How does an antibody grip a surface where oily side chains sit beside a cluster of negative charges? This site on a nucleotidyltransferase from Spirosomataceae posed that problem, mixing leucines and phenylalanines with aspartates and exposed backbone. Covering nonpolar groups is generally favorable, but taking water away from a charge is costly unless a suitable partner replaces it.

The target sequence was: MHTRTINIIRNYFRNKPVRKAYIFGSYARNEQSKDSDLDILVDIDSNENVSLFEFGRMLEDLKELLKVDIDLVAEDGLSKHIKPFIDKDKILIYER

The starting antibody Fv was: VH: EVQLVESGGGLVKPGGSLKLSCAASGFTFSKSYMSWVRQTPEKRLEWVAMISRKGYMKYYPDSVKGRFTISRDNAKNTLYLQMSSLRSEDTAMYYCARLELMIGLDYWGQGTLVTVSS VL: DIQMTQSPASQSASLGESVTITCLASQTIYKYLAWYQQKPGKSPQLLIYAADKLADGVPSRFSGSGSGTKFSFKISSLQAEDFVSYYCQQLNRTPPTFGGGTKLEIK

Every structure here, and every gain, loss or lack of change in binding, was a computational estimate rather than a measurement. Antibody residues are marked VH or VL, and unmarked residues belong to the target. Numbering is sequential along each chain. Each mutant was built on, and compared with, the best design up to that point, called the baseline.

## Mutant 1: VH Tyr59Asp and Leu101Lys

VH Tyr59Asp replaced a ring that lay against Asp76 and Gly77 and hydrogen-bonded to both, while VH Leu101Lys replaced a leucine touching Leu52 and Gly56. Predicted binding was reduced.

The aspartate found no steady partner, and the lysine lay against Glu60 instead. Lost nonpolar contact with Leu52 was a plausible cause, though either substitution could have contributed.

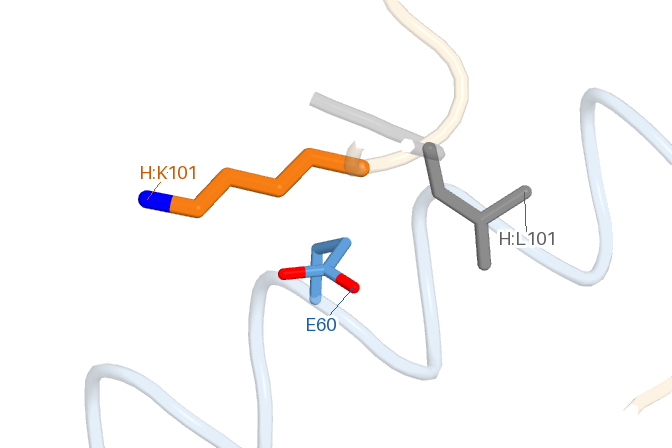
VH Leu101Lys near Glu60, with the old binder overlaid on the new pose, the old side chain in gray, the new in orange and the target in blue. These views use one predicted model apiece and draw its polar contacts as dashes; the text goes by what most predictions agree on, which may be fewer bonds.

## Mutant 2: VL Tyr32Met

VL Tyr32Met exchanged a tyrosine that contacted Ser51 and Phe53 and hydrogen-bonded to Glu54. This left predicted binding essentially unchanged, and the baseline stayed.

Methionine still reached Ser51 and Phe53 but not Glu54, suggesting that the hydrogen bond added little.

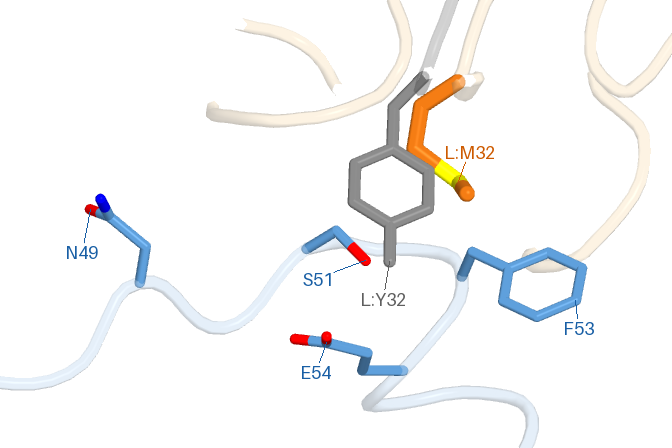
VL Tyr32Met with Asn49, Ser51, Phe53 and Glu54.

## Mutant 3: VH Tyr33Phe and VL Arg93Tyr

VH Tyr33Phe removed a hydroxyl bonded to the backbone of Leu72, and VL Arg93Tyr replaced an arginine that only grazed Asn49. Predicted binding held about level, so neither was kept.

The phenylalanine brushed Phe55 and Leu59, and the new tyrosine rested on Asn49. Either both changes were minor or they offset each other.

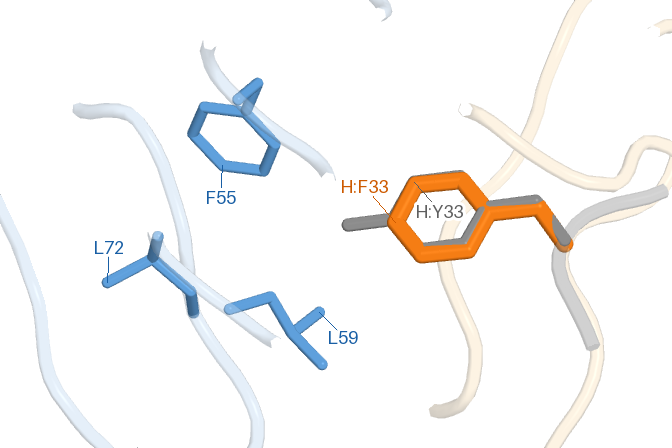
VH Tyr33Phe with Phe55, Leu59 and Leu72.

## Mutant 4: VH Tyr56Gly and Tyr59Phe

VH Tyr56Gly deleted a ring nestled against Phe24, Val73 and Ile82, while VH Tyr59Phe took the hydroxyl from the tyrosine at Asp76 and Gly77. The pair reduced predicted binding.

Glycine retained only a backbone hydrogen bond to Ser79, and phenylalanine touched only Gly77. Uncovering the hydrophobic patch around Phe24 probably mattered, although that change was not tested alone.

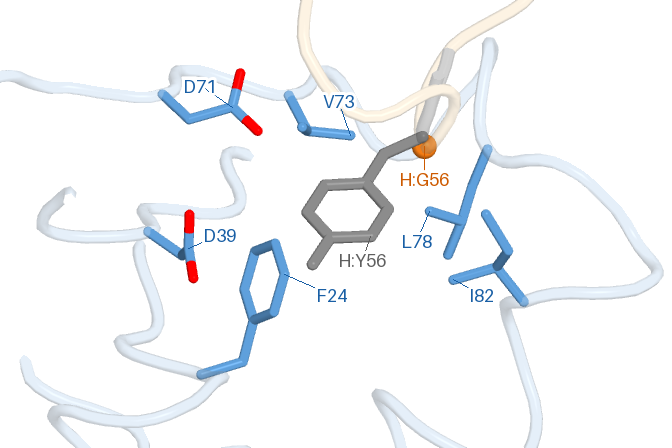
VH Tyr56Gly with nearby target residues, including Phe24, Val73 and Ile82.

## Mutant 5: VL Tyr30Leu

VL Tyr30Leu shortened a side chain that leaned on Asn49. There was no appreciable change in predicted binding, and the baseline stood.

Leucine made no lasting contact with the target, so the original contact was probably dispensable.

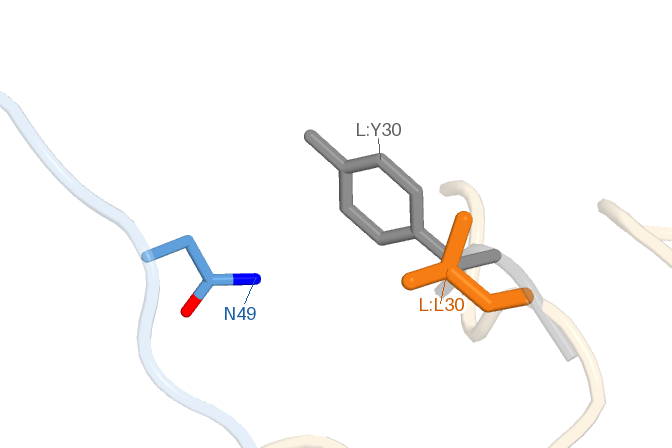
VL Tyr30Leu beside Asn49.

## Mutant 6: VL Asn92His

VL Asn92His put a small ring in place of an amide that hydrogen-bonded to Asn49. Predicted binding was much the same, and the asparagine stayed.

Histidine instead touched Ser51 and made a backbone hydrogen bond with Leu52, apparently an even trade.

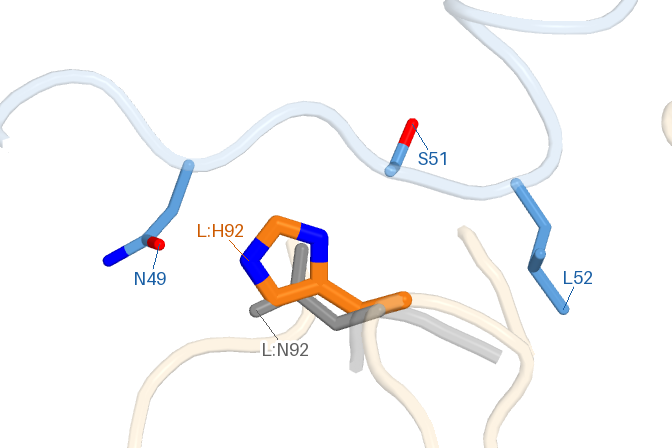
VL Asn92His with Asn49, Ser51 and Leu52.

## Mutant 7: VL Arg93Glu and Pro96Leu

VL Arg93Glu reversed a charge at the fringe of Asn49, and VL Pro96Leu replaced a proline with no steady target contact. Predicted binding improved, and both substitutions entered the baseline.

The new leucine reached Leu52, as did VH Leu99, while VL Asn92 gained a backbone hydrogen bond to that same residue. The glutamate still only skimmed Asn49. Better burial of Leu52 was the likeliest explanation, but the charge reversal may also have helped.

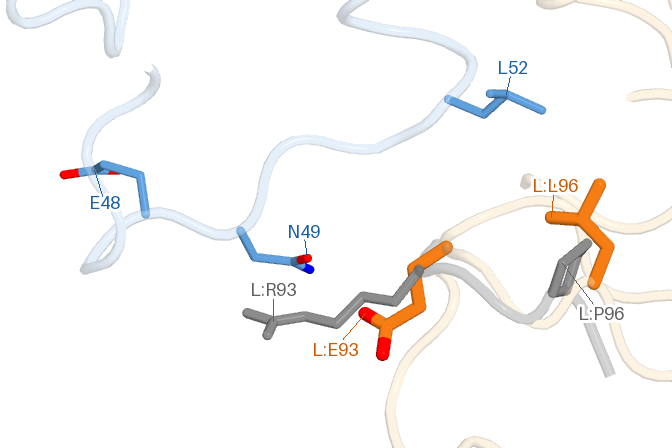
VL Arg93Glu and VL Pro96Leu with Glu48, Asn49 and Leu52.

## Mutant 8: VH Tyr33Gln and Tyr56Lys

VH Tyr33Gln replaced a ring now in light contact with Phe55 and Leu72, and VH Tyr56Lys replaced the one on Phe24, Val73 and Ile82. Predicted binding was sharply reduced.

Lysine kept those neighbors and even formed a salt bridge with Asp71, but glutamine had no stable contact and VH Leu99 left Leu52. A thin, charged chain may cover a hydrophobic patch less well than a ring does. Whichever substitution was responsible, the salt bridge did not compensate.

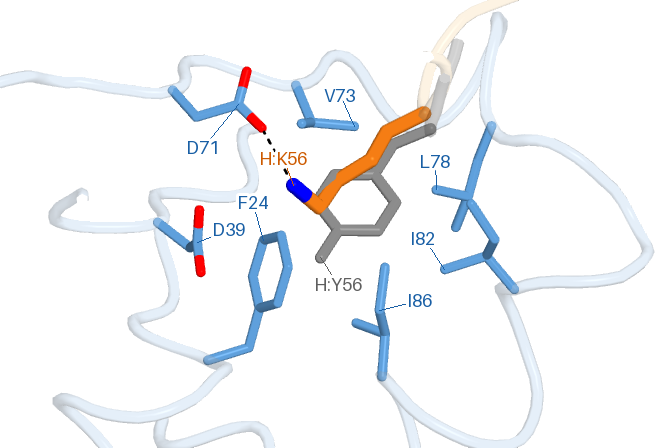
VH Tyr56Lys among target residues including Phe24, Asp71, Val73 and Ile82.

## Mutant 9: VL Asn92Tyr

VL Asn92Tyr enlarged a residue whose backbone now hydrogen-bonded to Leu52. A large reduction in predicted binding followed.

Tyrosine kept that bond and touched Ser51, just as the tolerated histidine had, so the contacts did not explain the result. Perhaps the larger ring fitted poorly in the altered loop.

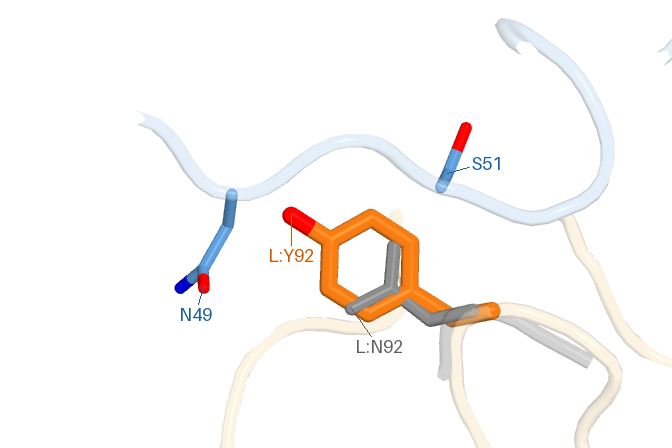
VL Asn92Tyr with Asn49 and Ser51.

## Mutant 10: VL Tyr32Trp and Thr94Tyr

VL Tyr32Trp broadened the ring on Ser51 and Phe53, while VL Thr94Tyr replaced a threonine that had no regular target partner. Together they improved predicted binding and were carried forward.

Tryptophan kept the existing contacts and added a hydrogen bond to Ser51. The new tyrosine settled against Leu52, which VH Met50 no longer touched. Fuller coverage from Ser51 to Phe53 probably helped, though the credit could not be divided between the substitutions.

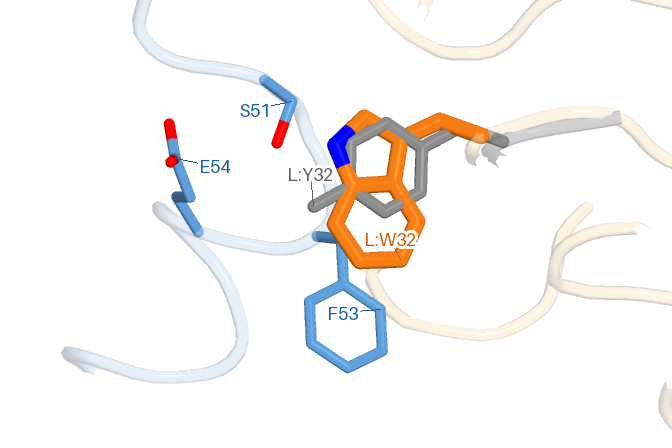
VL Tyr32Trp with Ser51, Phe53 and Glu54.

## Mutant 11: VH Tyr59Ser

VH Tyr59Ser cut back the tyrosine that contacted and hydrogen-bonded to Asp76 and Gly77. Predicted binding hardly moved, and the baseline was retained.

Serine held none of these contacts, and the backbone bond from VH Lys58 to Gly77 vanished too. This edge apparently contributed little, hinting that the losses in mutants 1 and 4 owed more to VH positions 101 and 56. An aspartate near Asp76 might still have carried its own penalty.

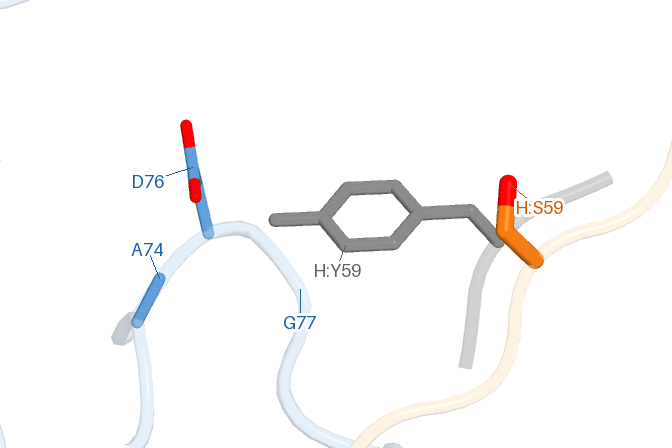
VH Tyr59Ser with Ala74, Asp76 and Gly77.

## Mutant 12: VH Tyr56Lys and Leu101Phe

VH Tyr56Lys replaced the ring on Phe24, Val73, Ile82 and now Ile86, while VH Leu101Phe enlarged the leucine on Leu52, Phe55 and Gly56. The combination greatly reduced predicted binding.

Lysine missed Val73 and Ile86. Phenylalanine kept the leucine's packing partners but lost its backbone hydrogen bond to Phe53, and VH Leu99 came off Leu52. Thinner coverage of one patch and crowding at the other were both plausible causes.

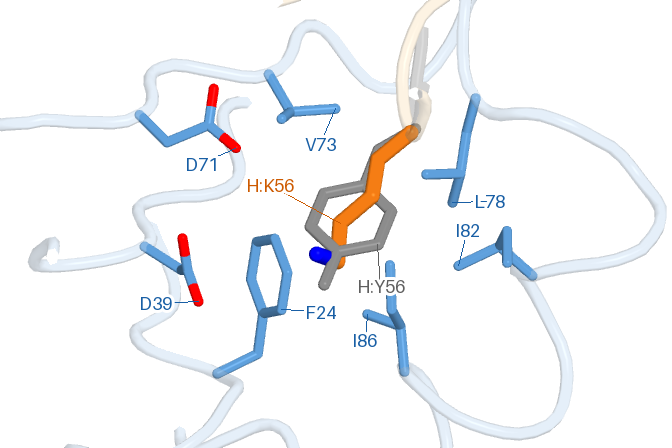
VH Tyr56Lys among target residues including Phe24, Val73, Ile82 and Ile86.

## Mutant 13: VH Leu101Gly and VL Tyr94Gly

VH Leu101Gly and VL Tyr94Gly each removed a side chain touching Leu52, and the leucine had also met Phe55 and Gly56. Predicted binding was severely reduced.

The antibody could not be placed reliably on the target, so no new contacts could be assigned. Stripping the cover from Leu52, while loosening both loops with glycine, likely undermined the interface.

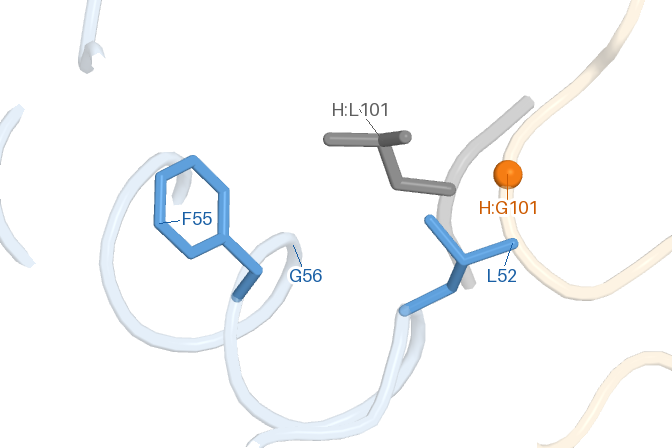
VH Leu101Gly with Leu52, Phe55 and Gly56.

## Mutant 14: VH Lys58Ile

VH Lys58Ile changed a residue that met the target through a backbone hydrogen bond to Gly77. With predicted binding improved, this mutant became the baseline.

Isoleucine kept the same bond and added no contact that would account for the gain. Its branched side chain favors an extended backbone and may have steadied this stretch, but that is conjecture.

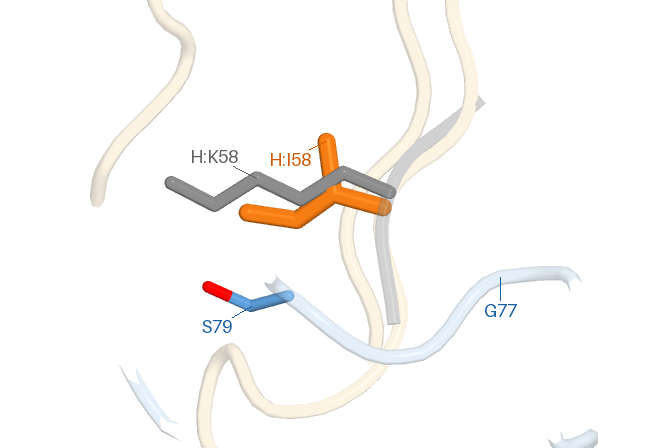
VH Lys58Ile with Gly77 and Ser79.

## Mutant 15: VH Gly55Asp and Tyr56Glu

VH Gly55Asp replaced a glycine that grazed Ser79, and VH Tyr56Glu replaced the ring on Phe24, Val73 and Ile82. The result was strongly reduced predicted binding.

The aspartate only brushed Ser79 and Ile82. The glutamate lost Val73 and sat close to Asp39 and Asp71. Repulsion probably compounded the loss of the ring, even though VH Lys54 gained a salt bridge to Asp71.

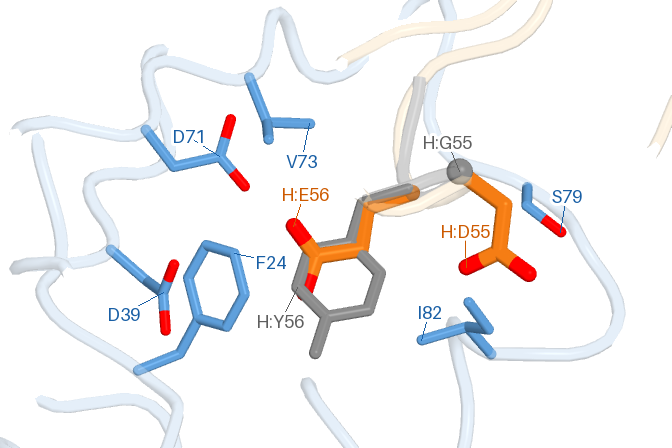
VH Gly55Asp and VH Tyr56Glu with Phe24, Asp39, Asp71, Val73, Ser79 and Ile82.

## Mutant 16: VL Tyr30Leu and Tyr94Asp

VL Tyr30Leu changed a tyrosine now scarcely in reach of Asn49, and VL Tyr94Asp changed the one resting on Leu52. Predicted binding was reduced by a wide margin.

Neither new residue held a steady contact. Since VL Tyr30Leu alone had been neutral on an earlier baseline, the likelier cause was swapping a ring for a charge beside the nonpolar Leu52.

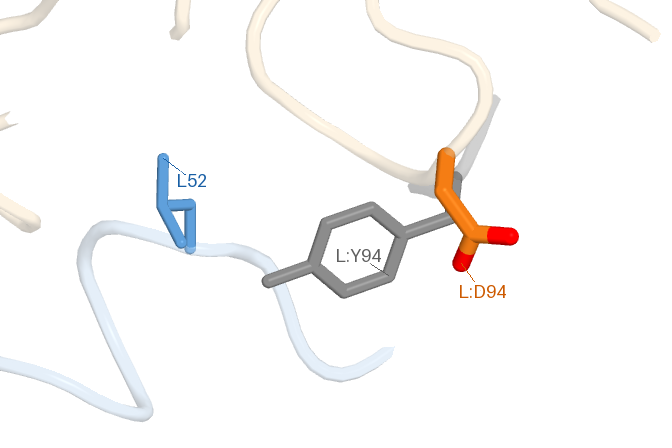
VL Tyr94Asp beside Leu52.

## Mutant 17: VH Leu101Phe and Met102Ile

VH Leu101Phe enlarged the leucine on Leu52 and Gly56, while VH Met102Ile replaced a flexible chain lying along Phe53, Gly56 and Arg57. These substitutions reduced predicted binding steeply.

Phenylalanine added Phe55, but isoleucine reached only Phe53, and VH Leu99 again lost Leu52. Both replacements were hydrophobic, so the problem was probably one of shape.

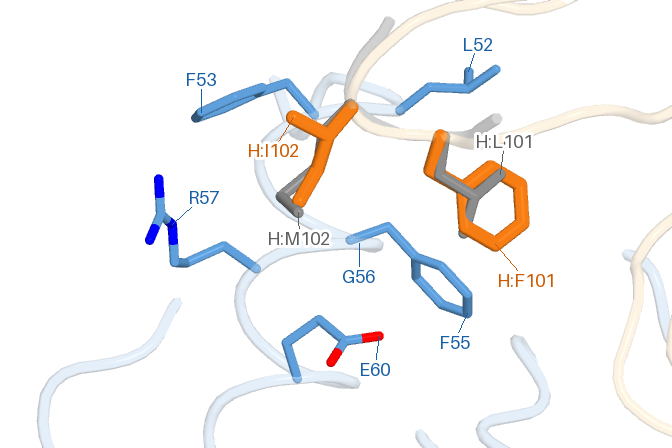
VH Leu101Phe and VH Met102Ile with Leu52, Phe53, Phe55, Gly56, Arg57 and Glu60.

## What the predictions favored

The best design was mutant 14, whose predicted binding was greatly improved over the start. It carried VH Lys58Ile together with VL Tyr32Trp, Arg93Glu, Thr94Tyr and Pro96Leu.

Its sequence was: VH: EVQLVESGGGLVKPGGSLKLSCAASGFTFSKSYMSWVRQTPEKRLEWVAMISRKGYMIYYPDSVKGRFTISRDNAKNTLYLQMSSLRSEDTAMYYCARLELMIGLDYWGQGTLVTVSS VL: DIQMTQSPASQSASLGESVTITCLASQTIYKWLAWYQQKPGKSPQLLIYAADKLADGVPSRFSGSGSGTKFSFKISSLQAEDFVSYYCQQLNEYPLTFGGGTKLEIK

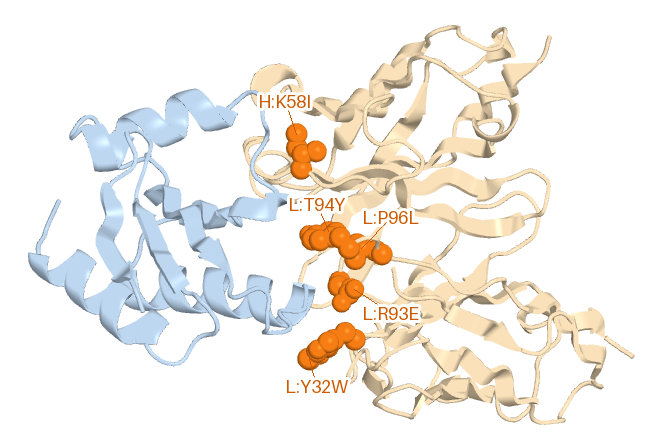
The final complex, with the target in pale blue, the antibody in pale orange and the side chains that differ from the start as orange spheres.

Above all, the predictions favored a fitted, nonpolar enclosure for Leu52, built from VH Leu99, VH Leu101, VL Tyr94 and VL Leu96. Next door, VL Trp32 and the flexible VH Met102 covered Phe53. The other hydrophobic patch, formed by Phe24, Val73 and Ile82, appeared to suit the aromatic ring of VH Tyr56, since every mutant lacking it had reduced predicted binding. Much of this evidence came from paired substitutions, so the individual roles remain inferences.

In the model, basic side chains answered the target's acids, with VH Lys54 at Asp37 and Asp39 and VH Lys31 at Asp69, although neither was varied. Isoleucine was preferred to lysine at VH 58. Hydrogen bonds to Glu54, Asn49 and Asp76 seemed expendable.

The predictions argued against glycine or charged residues at VH 56, VH 101 and VL 94, especially an acid facing Asp39 and Asp71. They also argued against bulk for its own sake, as with tyrosine at VL 92 or the mutants carrying phenylalanine at VH 101. The favored binder covered both hydrophobic patches with side chains of matching shape and met the neighboring aspartates with positive charge.